Substitutions in a nanobody modeled against glycine cleavage system protein H

The target is glycine cleavage system protein H from Lapidilactobacillus: MTEQTYFWQEKMANGQIKLGLNQSAREELGQVKYAELPQVDQKLAIGDTLLAVEAQKMVQDLPTPIAGRIVATHEALTTTPELLDTDDDQENWIAIVDQD

The starting nanobody, numbered sequentially along the chain, is: QVQLQESGGGLVQAGSSLRLACAATGSSVSYLVVGWYRQAPGKQRGMVAIIHRDGSTNYADSVKGRFTISRDNAKNTVYLQMNSLKPEDTATYYCHAVSRSGGGGRYGFSRYWGQGTQVTVSS

The predicted pose of the binder on its target:
């Protein structure tokens, strides 16, 4: 699905961008069984993997929609990946990116 | 270091069955997400069936009800049972395995492909 977007984006007060799994991605993937996160301080270019996900319907490396440095990740996803299945942005967020 | 070897392909008439096997070395198949993909000449490689670590499966619509993926942990082998074969099923069939990264500064999945086995279905 080369033209689909997988992530919602929220611009934070400090200008950094919070990314999480959107509803379209959850429907396409099905229940998430395993997730792997980027490293804090890793620099990503557009197309680099933001989230590697093993899910009911597919196993996919989901590309970042924006370039930047990873400043934080939702570490709980490594042990509780089902948080990505929720509609709650406080639970299904993945990473915070600094585009500068 | 996972290696995959496919077998079981051949030339058969429409309506026949074949069973493909994908034997793995270097990891237990129970630690892998294993799938079958196929590619006909002039077409893109497409997913046929997937079996997950927990045993759950997913199939392409074109093969649902005719193909069954299964796993034998004792033989470290994943099978694709192909029933009611059609000429449209003619393709090279590839085994594909996905393992989780082991860490070490790289994330994402490690992916492995077999060399393929030919299935030809004549009318």
């Amino acid at each position: 699905m080369t033209e689909q977007t997988y992530f919602w984006q929220e611009k934070m007060a400090n200008g950094q961008i919070k990314l999480g799994l959107n509803q379209s991605a959850r429907e396409e993937l099905g229940q998430v069984k395993y997730a792997e996160l980027p490293q804090v301080d890793q620099k990503l270019a557009i197309g680099d993997t933001l989230l590697a996900v093993e899910a009911q319907k597919m196993v996919q490396d989901l590309p970042t929609p924006i370039a930047g440095r990873i400043v934080a990740t939702h570490e709980a996803l490594t042990t509780t990946p089902e948080l990505l299945d929720t509609d709650d942005d406080q639970e299904n967020w993945i990473a915070i990116v600094d585009q500068d | 270091q996972v290696q995959l070897q496919e077998s079981g392909g051949g030339l058969v008439q429409a309506g026949s069955s074949l069973r493909l096997a994908c034997a793995a070395t270097g990891s237990s198949v129970s630690y892998l997400v294993v799938g079958w993909y196929r590619q006909a000449p002039g077409k893109q490689r497409g997913m046929v069936a997937i079996i997950h670590r927990d045993g759950s499966t997913n199939y392409a619509d074109s093969v649902k009800g005719r193909f069954t993926i299964s796993r034998d942990n004792a033989k470290n082998t994943v099978y694709l049972q192909m029933n009611s074969l059609k000429p449209e099923d003619t393709a090279t069939y590839y085994c594909h395995a996905v393992s989780r990264s082991g860490g070490g500064g790289r994330y994402g999945f490690s992916r492995y492909w077999g060399q393929g086995t030919q299935v030809t279905v004549s009318s």

All structures here are computed, and every effect on binding is a prediction rather than a measurement.

Consider Y107->I, in the binder's CDR3. Relative to the starting design, predicted affinity is greatly raised. The starting nanobody has no reliable pose, whereas I107 settles against target E36, L37, P38, T49 and L51. A compact aliphatic side chain probably suits this partly hydrophobic patch better than tyrosine. This design becomes the template, the best so far and the basis for further substitutions.

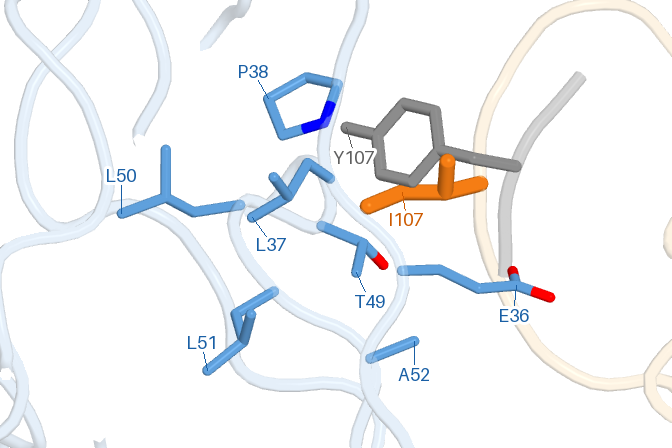
Y107->I beside target E36, L37, P38, T49 and L51, with the old side chain gray, the new one orange and target residues blue. The close-ups each come from a single predicted structure, whose polar contacts are dashed; the discussion ignores those that don't recur across predictions.

For F109->L, also in CDR3, the predicted outcome is a large loss of affinity. F109 lies against target Y34, A52, V53, E54, V59 and Q60, and its backbone hydrogen-bonds to target D61. Leucine gains target E36 but gives up V53, V59, Q60 and that bond, while binder R106 and R111 lose polar contacts. Leucine seems unable to cover the same surface as the ring.

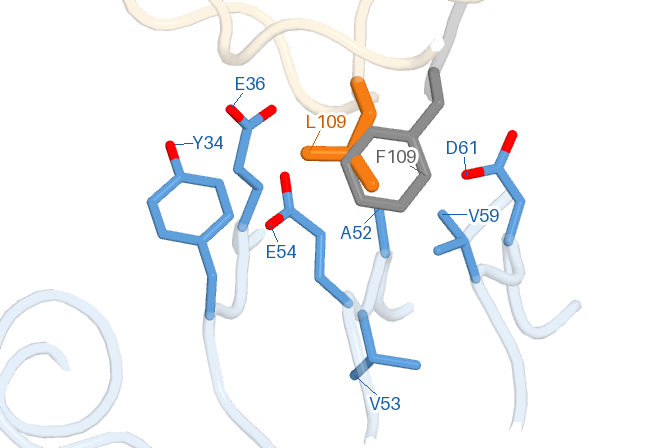
F109->L with target Y34, E36, A52, V53, E54, V59 and D61.

With V33->I, in CDR1, predicted binding suffers. Valine and isoleucine both rest on target E54 and V59, so the contacts do not explain the loss.

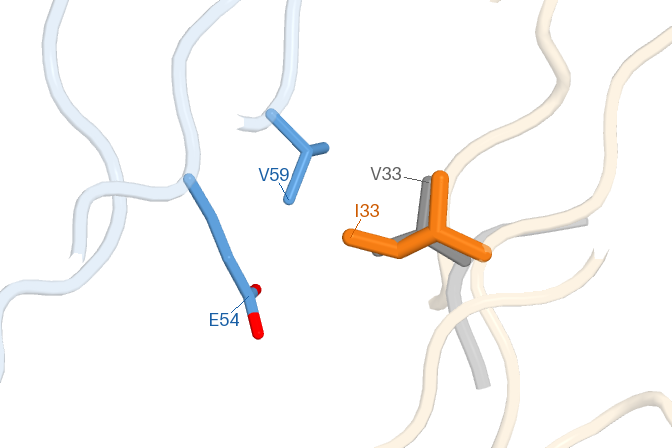
V33->I with target E54 and V59.

Swap in F109->Y and the nanobody is predicted to be a much weaker binder. Tyrosine keeps the backbone bond to target D61 and adds a hydrogen bond to target E54, but no longer packs against Y34 or Q60. Despite new bonds from binder N58 and R100, binder D54 loses its salt bridge to target K33. The hydroxyl may force the ring into a poorer position.

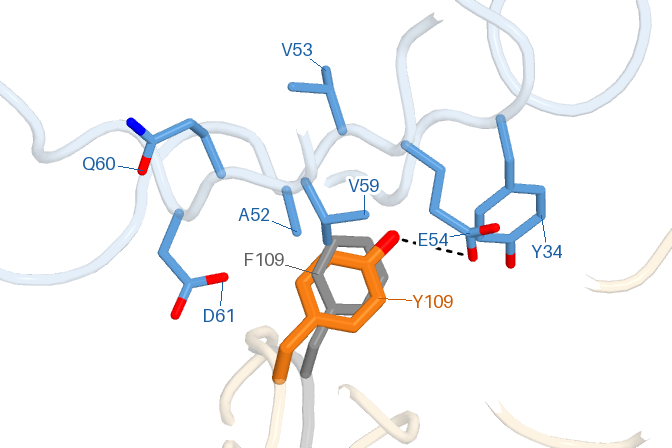
F109->Y with target Y34, A52, V53, E54, V59, Q60 and D61.

Under V33->L, the modeled interface becomes weaker. Leucine still touches target V59 but not E54, and binder R106 loses its hydrogen bond to the backbone of target K43. Together with the isoleucine result, this suggests little room for anything larger than valine.

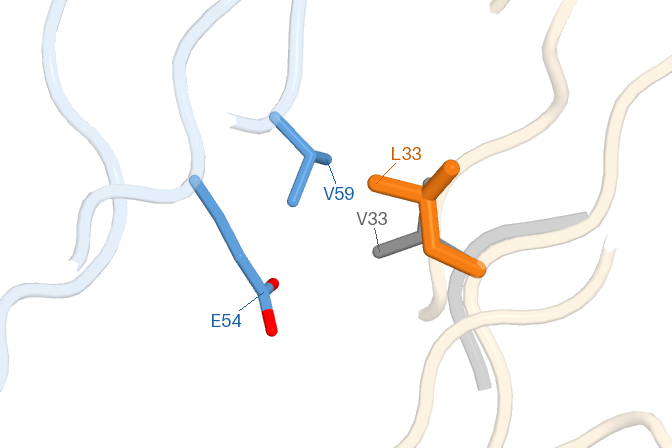
V33->L with target E54 and V59.

Compared with the template, V33->I/F109->L is predicted to bind far worse. No reliable pose remains, so there are no new contacts to interpret. Each substitution is unfavorable alone, and neither rescues the other.

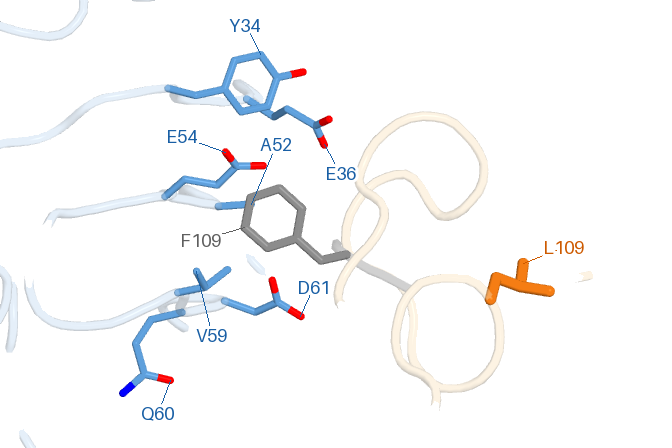
F109->L in the double variant, overlaid on the template's pose, with target Y34, A52, E54, V59 and D61.

Consider G108->N, in CDR3. Predicted affinity is raised over the template. Glycine only grazes target E36, A52 and D61, and asparagine grazes E36 alone, but the pose shifts. Binder I50 reaches target M58, binder N58 bonds to the backbone of target K57, and binder R100 trades a salt bridge with target E54 for a hydrogen bond to Y34. Binder D54 and S56 lose their links to target K33. The benefit is probably indirect, perhaps through a less flexible loop, and this design becomes the template.

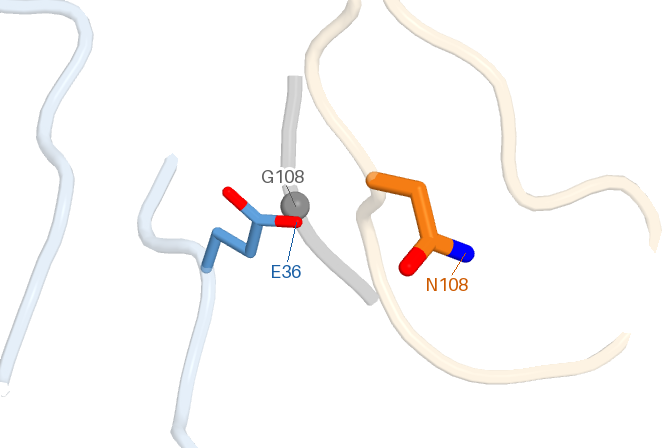
G108->N near target E36, with the earlier binder overlaid on the variant's pose.

For R100->F, in CDR3, the prediction is a large loss of affinity. Arginine both packs against and hydrogen-bonds to target Y34, whereas phenylalanine lies on target E54 instead. Binder H52 and R53 gain contacts, but binder N58 and I107 lose their hold on target K57 and A35, respectively. The rigid ring may fit poorly beside Y34.

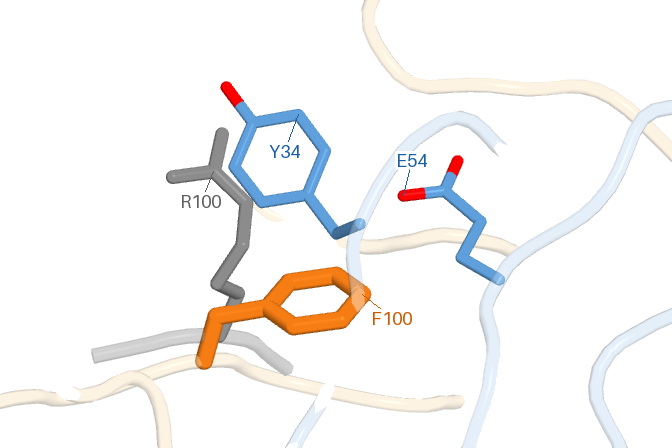
R100->F with target Y34 and E54.

With V98->R, in CDR3, predicted binding suffers greatly. Arginine retains valine's packing on target V59 and adds a salt bridge to target D61 and a hydrogen bond to the backbone of V53. However, the pose shifts, binder R100 loses its bond to target Y34, and binder I107 leaves that ring. Accommodating the long, charged side chain appears to cost more than its new bonds return.

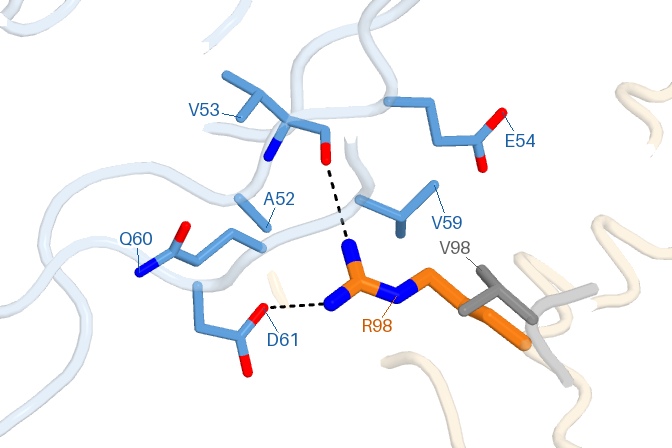
V98->R with target V53, V59 and D61.

Swap in H52->L, in CDR2, and the expected result is a much weaker binder. Both side chains pack against target K33 and Q56, but only histidine hydrogen-bonds to the backbone of target A55 and Q56. Those bonds are probably what matters, and the return of the salt bridge from binder D54 to target K33 does not compensate.

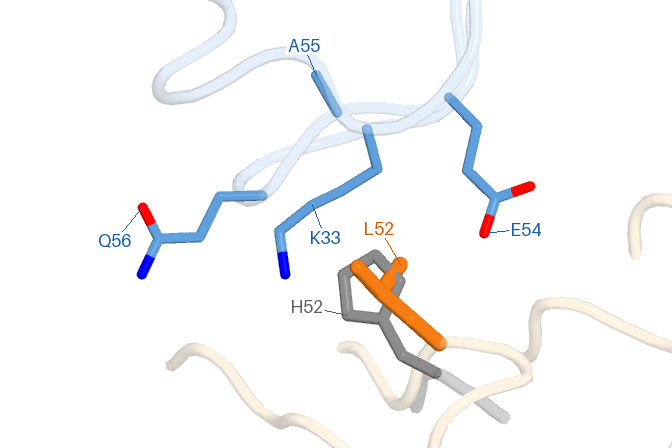
H52->L with target K33, A55 and Q56.

Under F109->K, the modeled interface becomes far weaker. In the current template, F109 covers target Y34, E36, A52, V53 and E54, and its backbone bonds to E36. Lysine makes no lasting contact, and binder I107 slips off target Y34 and A35. Even with glutamates nearby, a positive charge is evidently no substitute for the ring.

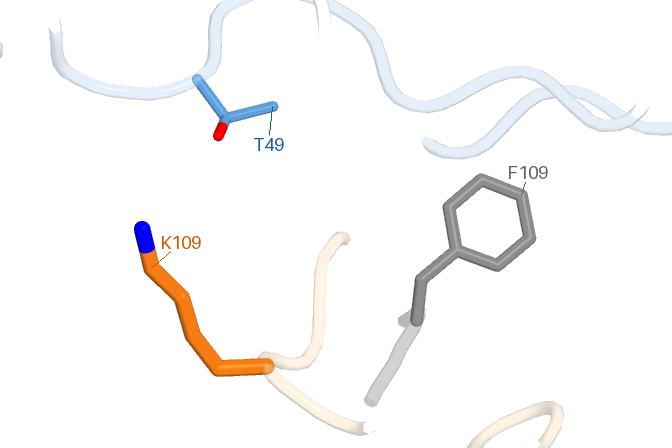
F109->K near target T49, with the earlier binder overlaid on the variant's pose.

Against the template that now carries N108, V33->I/F109->L is again predicted to bind far worse. The packing of binder V33 and F109 gives way to a complex with no dependable pose, so N108 does not make this pair tolerable.

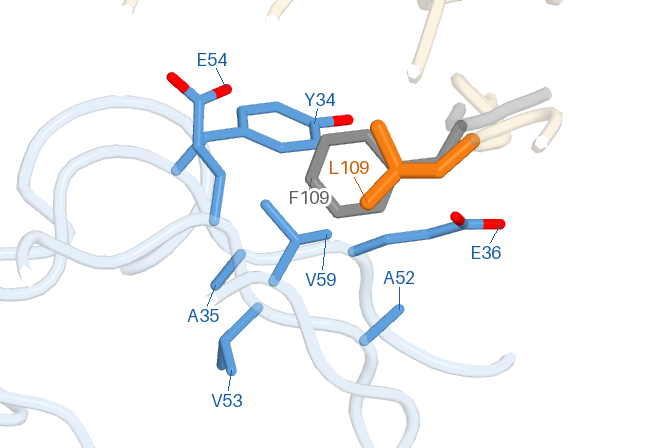
F109->L in the double variant, with target Y34, E36, A52, V53 and E54.

Consider F109->M. Predicted affinity falls far below that of the template. Methionine touches target A52 and V53 but loses Y34, E36 and E54, along with the backbone bond. New contacts from binder R100 and R111 do not offset this. Hydrophobicity alone seems insufficient without the flat shape of phenylalanine.

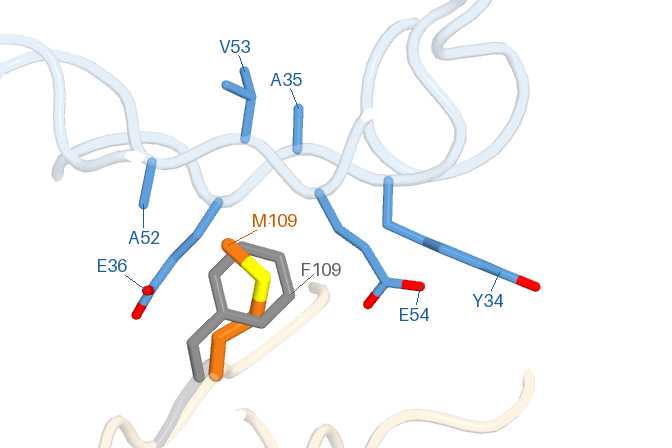
F109->M with target Y34, E36, A52, V53 and E54.

For I50->L, in CDR2, the predicted outcome is essentially no change in affinity. Leucine keeps isoleucine's contact with target M58 and also reaches V59. Either aliphatic shape appears to serve, and the template retains isoleucine.

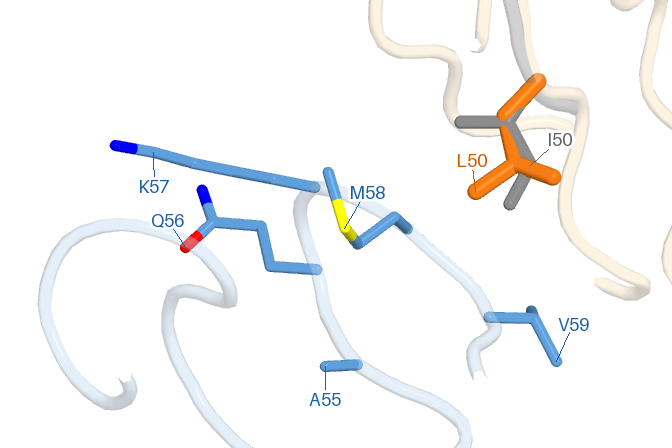
I50->L with target M58 and V59.

With R53->N/R100->V, in CDR2 and CDR3, predicted binding improves. Position 53 gives up its salt bridge to target E54, and asparagine finds no steady partner. V100 keeps the packing on target Y34 without arginine's hydrogen bond. Binder H52 now packs against and hydrogen-bonds to target E54, and binder I50 reaches target V59. Smaller side chains may let the loops seat more closely, although neither substitution can be credited alone. Both pass into the template.

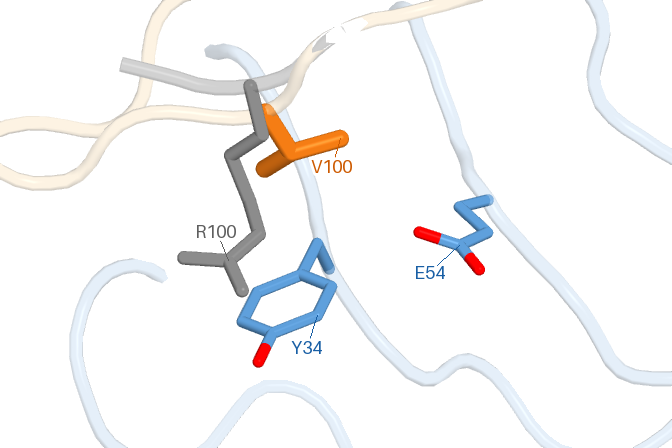
R100->V in the double variant, with target Y34 and E54.

Swap in N108->G/F109->L and the nanobody is expected to bind much more weakly. Position 108 only brushes target E36 either way. Leucine keeps the backbone bond to E36, but its packing shrinks to target A52, with Y34, E36, V53, E54 and V59 left uncovered. Binder H52 and N58 also lose bonds to the backbone of target A55 and K57, respectively. Earlier designs suggest that both substitutions could contribute.

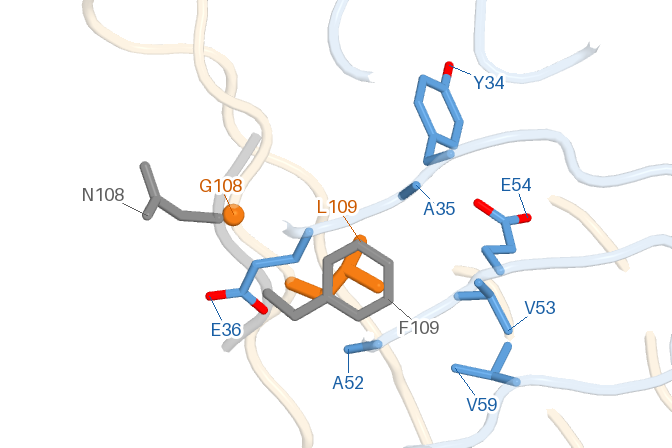
N108->G/F109->L with target Y34, E36, A52, V53, E54 and V59.

Under D54->W/F109->Y, the interface is predicted to become far weaker. In the template, binder D54 in CDR2 forms a salt bridge with target K33, which tryptophan cannot make, and the variant has no trustworthy pose. Because F109->Y is already unfavorable alone in an earlier template, the share due to W54 is unknown.

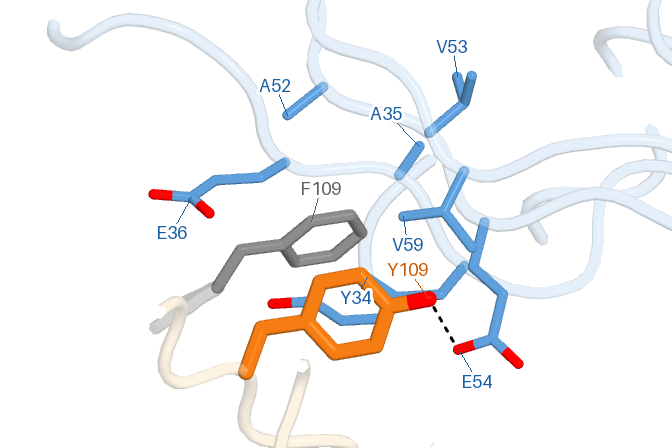
F109->Y in the double variant, with target Y34, E36, A52, V53, E54 and V59.

The best design overall carries R53->N/R100->V/Y107->I/G108->N. It has a confidently modeled interface and is predicted to bind far better than the starting nanobody. Its sequence is: QVQLQESGGGLVQAGSSLRLACAATGSSVSYLVVGWYRQAPGKQRGMVAIIHNDGSTNYADSVKGRFTISRDNAKNTVYLQMNSLKPEDTATYYCHAVSVSGGGGRINFSRYWGQGTQVTVSS

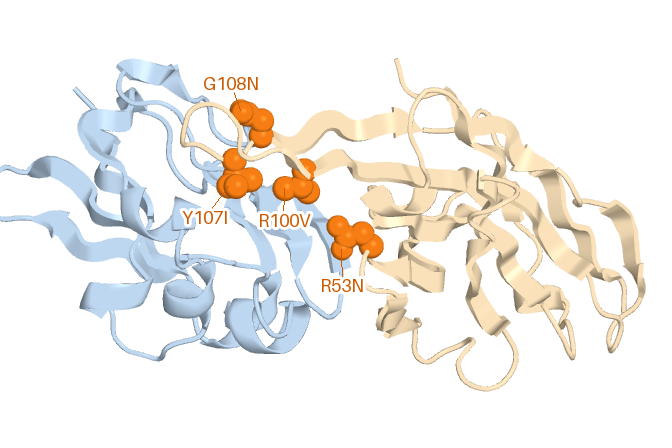
The final complex, with the target pale blue, the binder pale orange and side chains that differ from the start as orange spheres.

The predictions favor a binder that covers the target's strands around Y34, E36, A52 to E54 and V59 with closely fitting nonpolar side chains. Binder position 109 calls for phenylalanine, as leucine, methionine, tyrosine and lysine all fare much worse. Isoleucine is preferred to tyrosine at 107, where it finally rests on target Y34, A35, E36 and T78, and asparagine is preferred to glycine at 108. Valine suits binder positions 33 and 98, both against target V59, and also 100 when paired with N53. Position 50 accepts isoleucine or leucine.

Among the polar contacts, the predictions favor histidine at binder position 52, which bonds to target E54 and the backbone of A55 and Q56. The final model also links binder D54 and S56 to target K33, binder N58 and R106 to the backbone of target K57 and L37, respectively, and binder R111 to target E36 and D61, although none of these is tested alone. The changes to avoid are enlarging binder V33, placing phenylalanine at 100, making 52 nonpolar, and introducing positive charge at 98 or 109, however inviting the target's acidic residues appear.